User: What surface does this minibinder cover on its target, a secreted protein from Kitasatospora, or possibly one domain of it?

Target: MTTPLLLFVTLDGVNHPLASCRWVRYDPNGCATGSAPGTTAVDADTAATHFTSTRRDRAREHRRGVRYRLVALEEWREHVKPCLLGECTHQNAA

Starting binder: QELQYLFIGSGKQVRRLRKVYRKLRRKVKKYKDDPDAIRRLKRRVRRKYGKTLPGRAFFRQFLRLVAAAQAGDADFDAEADADLKRQFRAAQ

Modelled complex:
Amino acid sequence: MTTPLLLFVTLDGVNHPLASCRWVRYDPNGCATGSAPGTTAVDADTAATHFTSTRRDRAREHRRGVRYRLVALEEWREHVKPCLLGECTHQNAA
Amino acid sequence: QELQYLFIGSGKQVRRLRKVYRKLRRKVKKYKDDPDAIRRLKRRVRRKYGKTLPGRAFFRQFLRLVAAAQAGDADFDAEADADLKRQFRAAQ
Repeated sequence: MTTPLLLFVTLDGVNHPLASCRWVRYDPNGCATGSAPGTTAVDADTAATHFTSTRRDRAREHRRGVRYRLVALEEWREHVKPCLLGECTHQNAA
Repeated sequence: QELQYLFIGSGKQVRRLRKVYRKLRRKVKKYKDDPDAIRRLKRRVRRKYGKTLPGRAFFRQFLRLVAAAQAGDADFDAEADADLKRQFRAAQ
């Protein structure tokens, strides 16, 4: 039996399979605006290239407050997906 | 967000990765104050490992190793074998 090389990432002190995680794009208000599989990238800068193609636009959105974070499956299910579906309160925090 | 990676594989895969990482740690320690040597080492590691997802994650961990060595982090030399065992583990 061949064991493939598995990649885990540590989030908040807990190890997660990277494949179970998601990259999430957050707007300046903290609302989730998009997501991609965790295996899309190994860092936020690379993840950003999958949402915003040019360096200039990525710099511009970063200055506006757009951020990319890798989240575990639990965070995705409990907070991110509901936010993408419009069930968030981030507008009040902005 | 600073991401740390853990690599889990067969015993043979893990032993190979630990050996490579140990060798890279020694080179980084030797050359940390030589910018040209570090640049050449980074390029070599990127070329060898940068084509696959696990390899890109490995390269990211290598870059963190370089940063730690250049910053003089207190635990860089301490428990090196334990660090290798923590980051590279055999599947059960």

Expert: It covers a largely hydrophobic patch around the target strand from L6 to L11, flanked by target L5, L18, W23, T39, V42, D43 and L70. The binder's first strand pairs with that strand through backbone hydrogen bonds, and its third helix lies alongside. All structures and outcomes here are predictions from a structural model, plausible but untested by experiment.

User: The starting design is the incumbent in round one. Binder Q1 rests against target R69 and L70, hydrogen-bonding to the L70 backbone. Binder Y5, in the first strand, contacts target L7, V9, L18 and V42, hydrogen-bonding to the V42 backbone. Should I prioritize Q1→L/Y5→K?

Expert: No, predicted binding falls sharply. The variant has no reliable placement on the target. Burying a charged lysine among hydrophobic residues is a plausible cause, but both substitutions remove hydrogen-bonding side chains, and their effects cannot be separated.

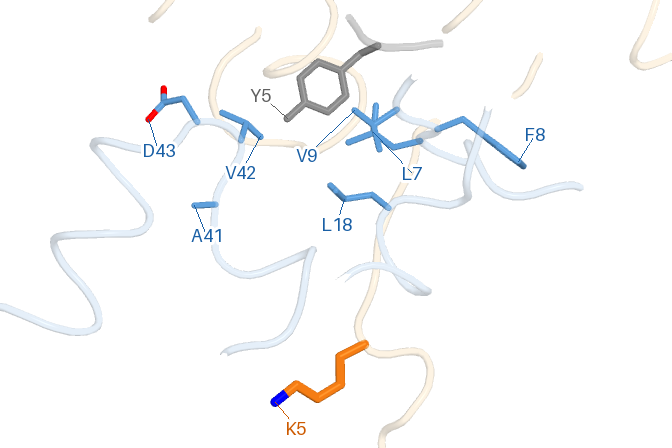
Y5→K is overlaid on the earlier pose, with the old side chain gray, the new one orange and target residues, including L7, V9, L18 and V42, blue. Throughout, dashed lines are the polar contacts of just the one model drawn; the text goes by what most predictions agree on, which may be fewer bonds.

User: Binder R89, in the second strand, only grazes target N15. What does R89→M do to affinity?

Expert: Nothing meaningful; predicted affinity holds steady. Methionine makes no lasting target contact, suggesting that the arginine contributes little. The incumbent stays.

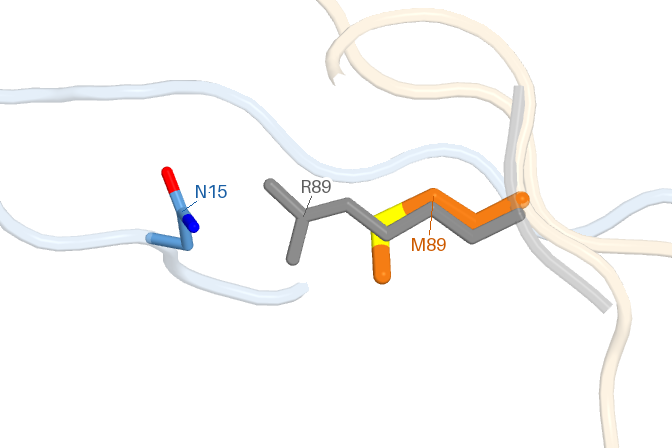
R89→M is shown with target N15.

User: Binder Q13, in the first helix, brushes target T3, P4 and L5, while binder P54, in the third, sits against that same L5. How does Q13→V/P54→E compare with the incumbent?

Expert: It outperforms it in predicted affinity and becomes the new incumbent. Binder V13 only brushes target L5, E54 keeps the proline's contact, and binder R60 stops packing against target D43. These contacts do not explain the gain, and neither substitution can take sole credit.

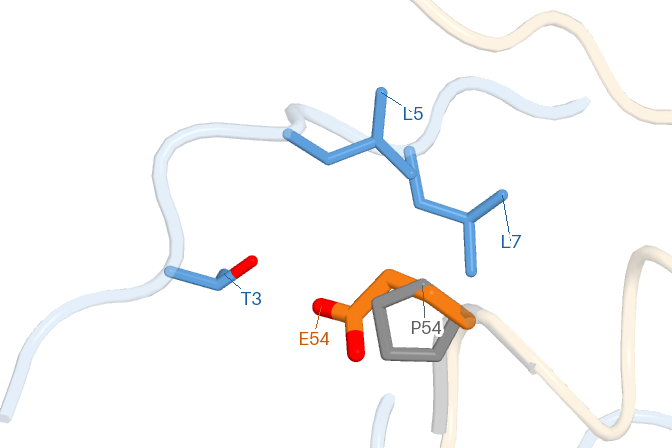
P54→E is shown with target T3, L5 and L7.

User: Binder Y5 still spans target L7, V9, L18 and V42. By your best estimate, does Y5→M strengthen, weaken or preserve binding?

Expert: It weakens it greatly, by this prediction. Methionine reaches target L7, V9 and V42 but loses L18 and the backbone hydrogen bond. A flexible hydrophobic chain apparently cannot replace a rigid ring tipped with a hydroxyl.

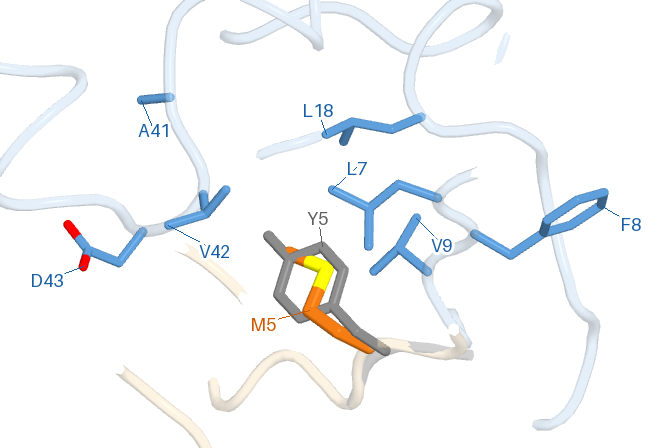
Y5→M is shown with target L7, V9, L18 and V42.

User: Binder Q1, in the terminal loop, lies against target R69 and L70. After Q1→D, does binding go down?

Expert: Yes, predicted binding drops steeply, and no dependable bound arrangement emerges. Aspartate might seem suited to a nearby arginine, but it is shorter than glutamine and its side chain cannot donate a hydrogen bond, which may cost the link to the target's L70 backbone.

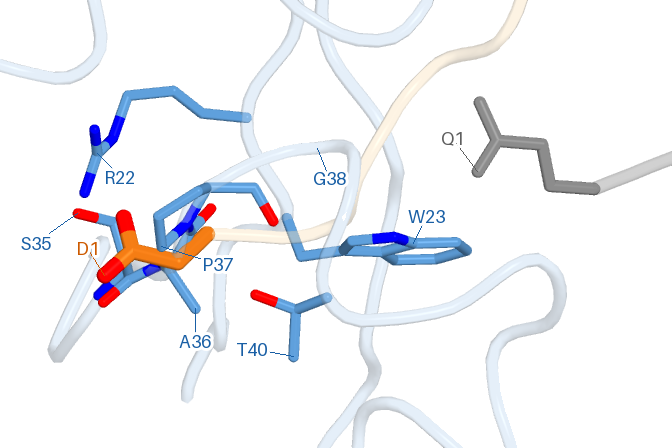
Q1→D is overlaid on the earlier pose, with target residues including R22, W23, S35 and T40.

User: Binder I8, in the first strand, pairs with the backbone of target L6 and leans on target F8, while binder Y5 hydrogen-bonds to target V42. Would Y5→F/I8→K be a stronger or weaker candidate?

Expert: Much weaker, the model suggests. Phenylalanine keeps the tyrosine's packing partners but lacks its hydrogen bond, and lysine keeps the backbone pairing but leaves target F8. Binder R60 gains contact with target V42. Either loss, or both, could account for the decline.

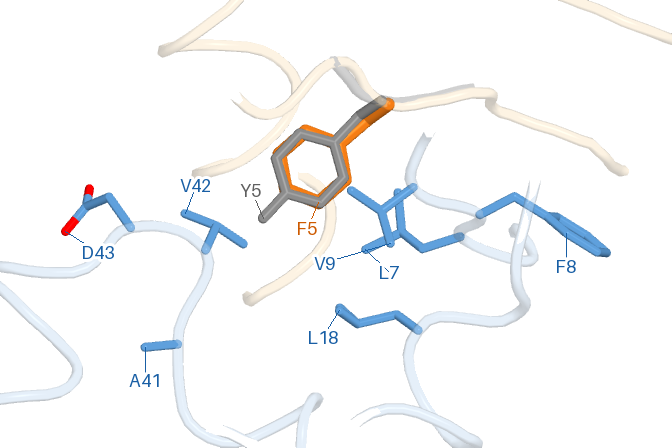
Y5→F is shown with target L7, V9, L18 and V42.

User: Should I prioritize Y5→V, which puts a small, strand-favoring residue where the binder's ring meets target L7, V9, L18 and V42?

Expert: No, computed binding falls. Valine reaches only target L7, probably leaving the site underfilled. Binder Q1 loses target R69 and binder L3 loses target V9, while binder L53, E54 and A57 gain target A41, L7 and V42, respectively. That added helix packing may be why the drop is milder than with methionine.

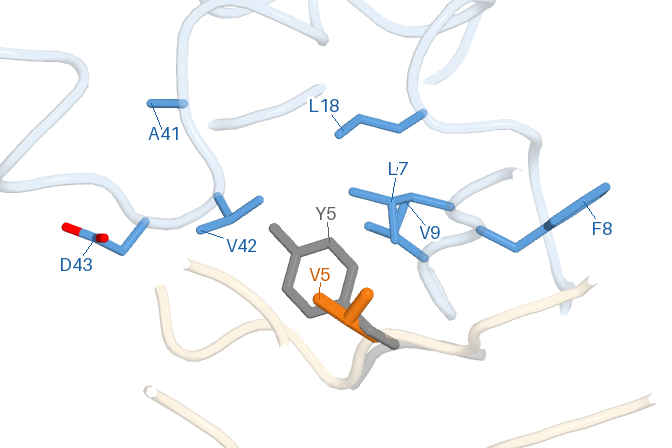
Y5→V is shown with target L7, V9, L18 and V42.

User: Binder R60, in the third helix, now only skims target V42 and D43, as binder R89 does target N15. What does R60→K/R89→Q do to affinity?

Expert: Modelled affinity stays about level, so the incumbent remains. Lysine packs against target V42 and D43 and forms a salt bridge with the latter, while glutamine finds no steady partner. The bridge may gain little because pairing charges also costs them contact with water.

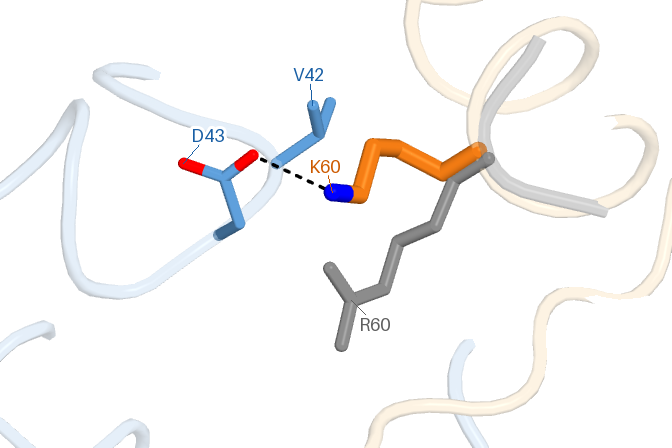
R60→K is shown with target V42 and D43.

User: With binder R60 still just skimming target V42 and D43, how does R60→Y compare with the incumbent?

Expert: It comes out ahead in predicted affinity and is carried forward with Q13→V/P54→E. Tyrosine settles against target D43. Its broad, rigid ring may cover this edge of the site more steadily than a flexible, charged chain.

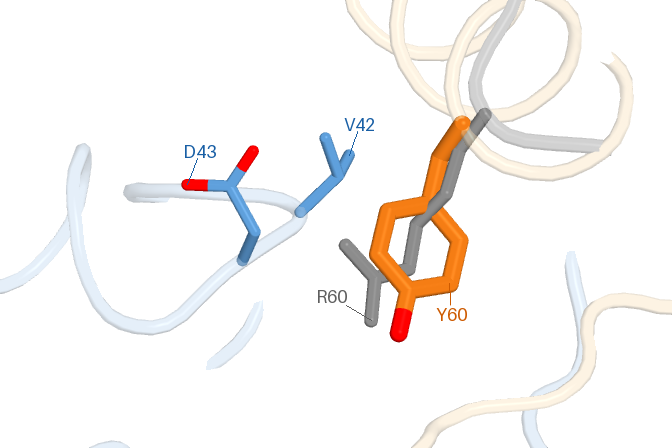
R60→Y is shown with target V42 and D43.

User: In the third helix, binder L53 nestles among target L7, L18 and T39, and binder Y60 covers target D43. Do you estimate that L53→H/Y60→L strengthens, weakens or preserves binding?

Expert: It weakens predicted binding severely. Histidine contacts target T39 and T40 and hydrogen-bonds to the T39 backbone, but abandons L7 and L18. The new leucine touches target V42 and D43, and binder L6 loses target N15. Lost hydrophobic packing at binder position 53 is a likely contributor, though removing the tyrosine may matter too.

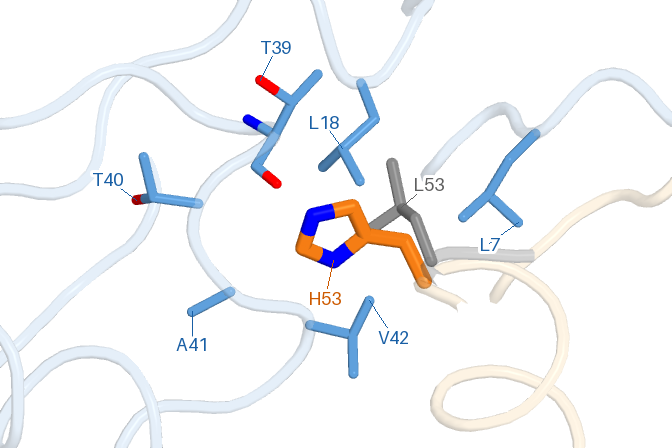
L53→H is shown with target L7, L18, T39 and T40.

User: Binder F7 lies over target L5 and L7, on the same strand face from which binder Y5 reaches target L7, V9, L18 and V42. Does binding go down after Y5→E/F7→W?

Expert: Yes, it is predicted to go far down, with no convincing docked position. Glutamate would bring a charge into a hydrophobic site, and tryptophan might crowd its neighbors, but this round cannot apportion the blame.

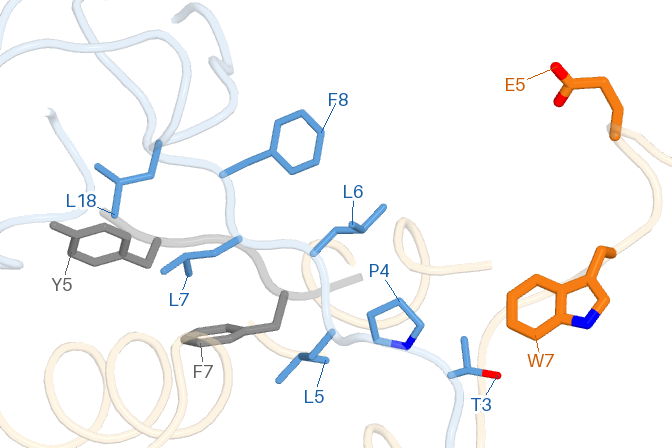
Y5→E/F7→W is overlaid on the earlier pose, with target residues including L5, L7, F8 and L18.

User: Binder A74, in a loop, and K85, in the fourth helix, make no regular contact with the target. Is A74→P/K85→R a stronger or weaker candidate?

Expert: Neither; it is predicted to be about equivalent and is not kept. Both new residues also stay off the interface, which probably explains why.

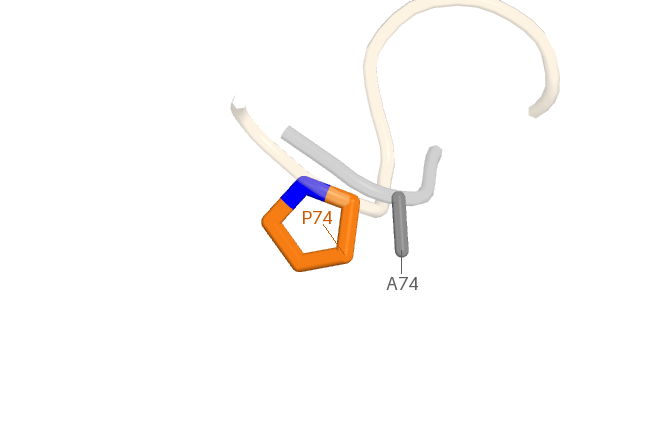
A74→P is shown with no target residue near enough to draw.

User: Binder A57, in the third helix, sits against target L7, and binder R89 grazes target N15. Should I prioritize A57→S/R89→W?

Expert: No, expected binding falls a long way, and the model cannot place the binder with confidence. Serine's hydroxyl may be unwelcome against a leucine. Earlier replacements at binder position 89 appear harmless, but tryptophan is bulkier and cannot be ruled out.

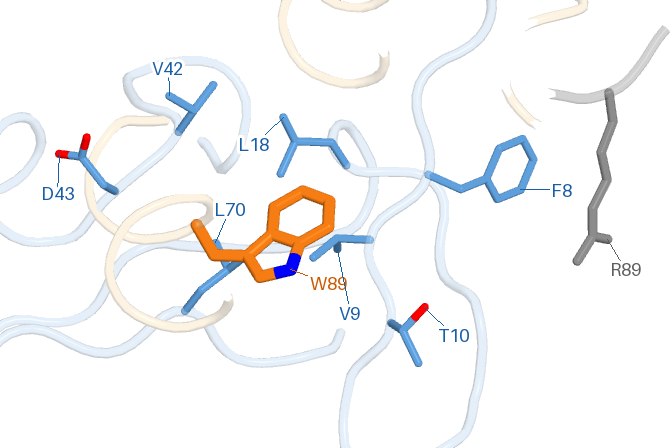
R89→W is overlaid on the earlier pose, with target residues including F8, V9 and T10.

User: Binder S10, in the loop after the first strand, lightly touches target T3. What does S10→P do to affinity?

Expert: Nothing appreciable in the prediction, so serine stays. Proline trades that faint contact for another with target P4. This peripheral loop seems to tolerate stiffening without benefiting from it.

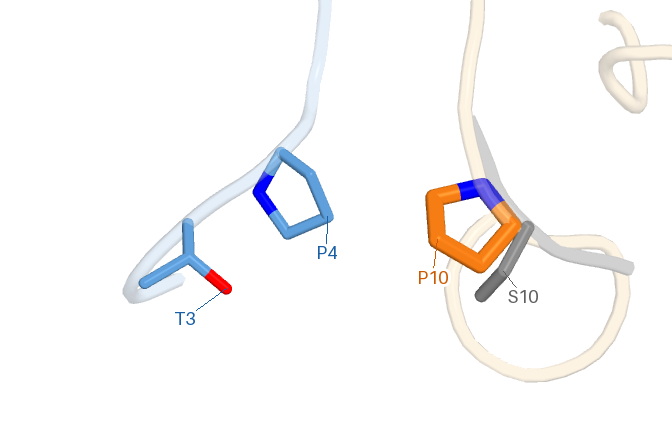
S10→P is shown with target T3 and P4.

User: Binder Q4, in the first strand, pairs backbone to backbone with target T10, while binder A74 has no steady partner. How does Q4→T/A74→P compare with the incumbent?

Expert: It matches it closely in computed affinity and is not adopted. Threonine retains the hydrogen bond, and proline remains out of contact. A bond made by the backbone can presumably survive a swap to another side chain that suits a strand.

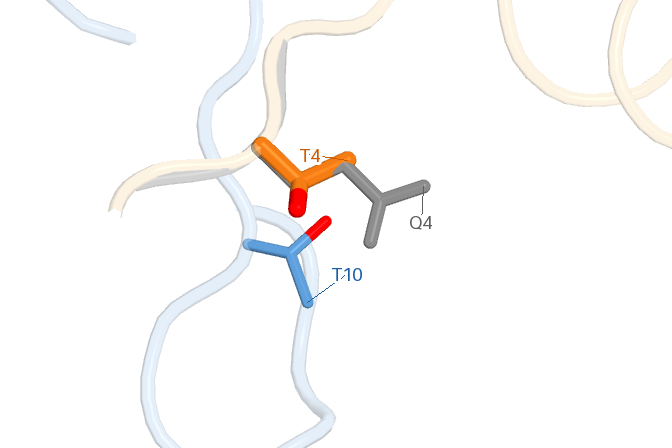
Q4→T is shown with target T10.

User: Binder L3, just before the first strand, contacts target V9, W23 and L70, next to binder Y5 on target L7, V9, L18 and V42. Would you expect L3→M/Y5→I to strengthen, weaken or preserve binding?

Expert: It weakens it greatly, by the model's estimate. Methionine keeps the leucine's partners and adds target V42, but isoleucine only grazes target L7, F8 and V42. Binder L53 and A57 gain target V42, binder R56 loses it, and binder E54 gains target L7. Losing tyrosine is the likelier cause, given the single substitutions there, although the methionine's effect is not isolated.

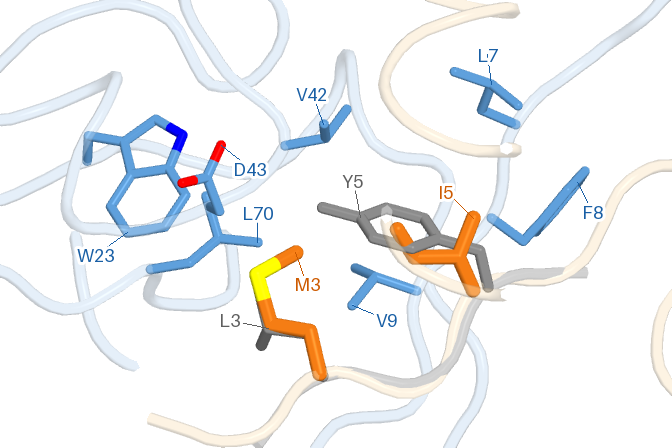
L3→M/Y5→I is shown with target L7, V9, W23, V42 and L70.

User: Binder L53 fits against target L7, L18 and T39. After L53→Q, does binding go down?

Expert: Yes, predicted binding declines. Glutamine keeps target L18 and T39 and hydrogen-bonds to the T39 backbone, but loses L7; binder V13 also gains target P4. As with histidine, a new hydrogen bond seems not to repay the lost hydrophobic packing.

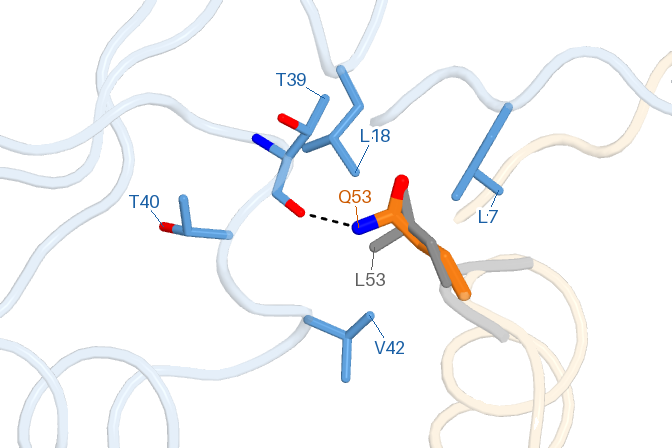
L53→Q is shown with target L7, L18 and T39.

User: Which design is best overall?

Expert: The one carrying Q13→V/P54→E/R60→Y, which has a confidently modelled interface and is predicted to bind better than the start.

Final binder: QELQYLFIGSGKVVRRLRKVYRKLRRKVKKYKDDPDAIRRLKRRVRRKYGKTLEGRAFFYQFLRLVAAAQAGDADFDAEADADLKRQFRAAQ

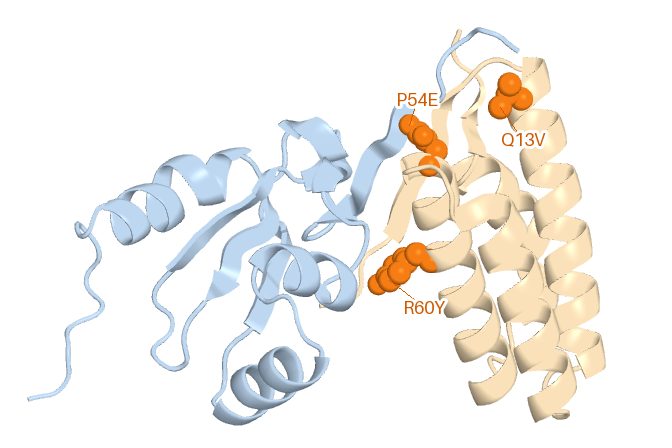
The final complex is shown with the target pale blue, the binder pale orange and the side chains from Q13→V/P54→E/R60→Y as orange spheres.

User: What does this target want from a binder?

Expert: The predictions favor a strand whose backbone at binder positions 4, 6 and 8 pairs with target T10, F8 and L6, surrounded by the hydrophobic side chains of binder L3, L6, F7, I8 and L17. They favor tyrosine at binder position 5, where it both fills a hydrophobic site and hydrogen-bonds to the target's V42 backbone; every variant replacing it fares worse. They also prefer glutamine to aspartate at binder position 1, and leucine to a polar residue at 53.

At the rim, they favor tyrosine at binder position 60, along with V13 and E54 as a pair. Keeping binder A57 small and nonpolar is prudent, though that evidence, like that for F7 and I8, comes from paired substitutions. The changes tried at binder positions 4, 10, 74 and 85 make little difference. Avoid putting charges on the hydrophobic patch, shrinking the binder's Y5, or giving up packing against target L7 and L18 for an extra hydrogen bond.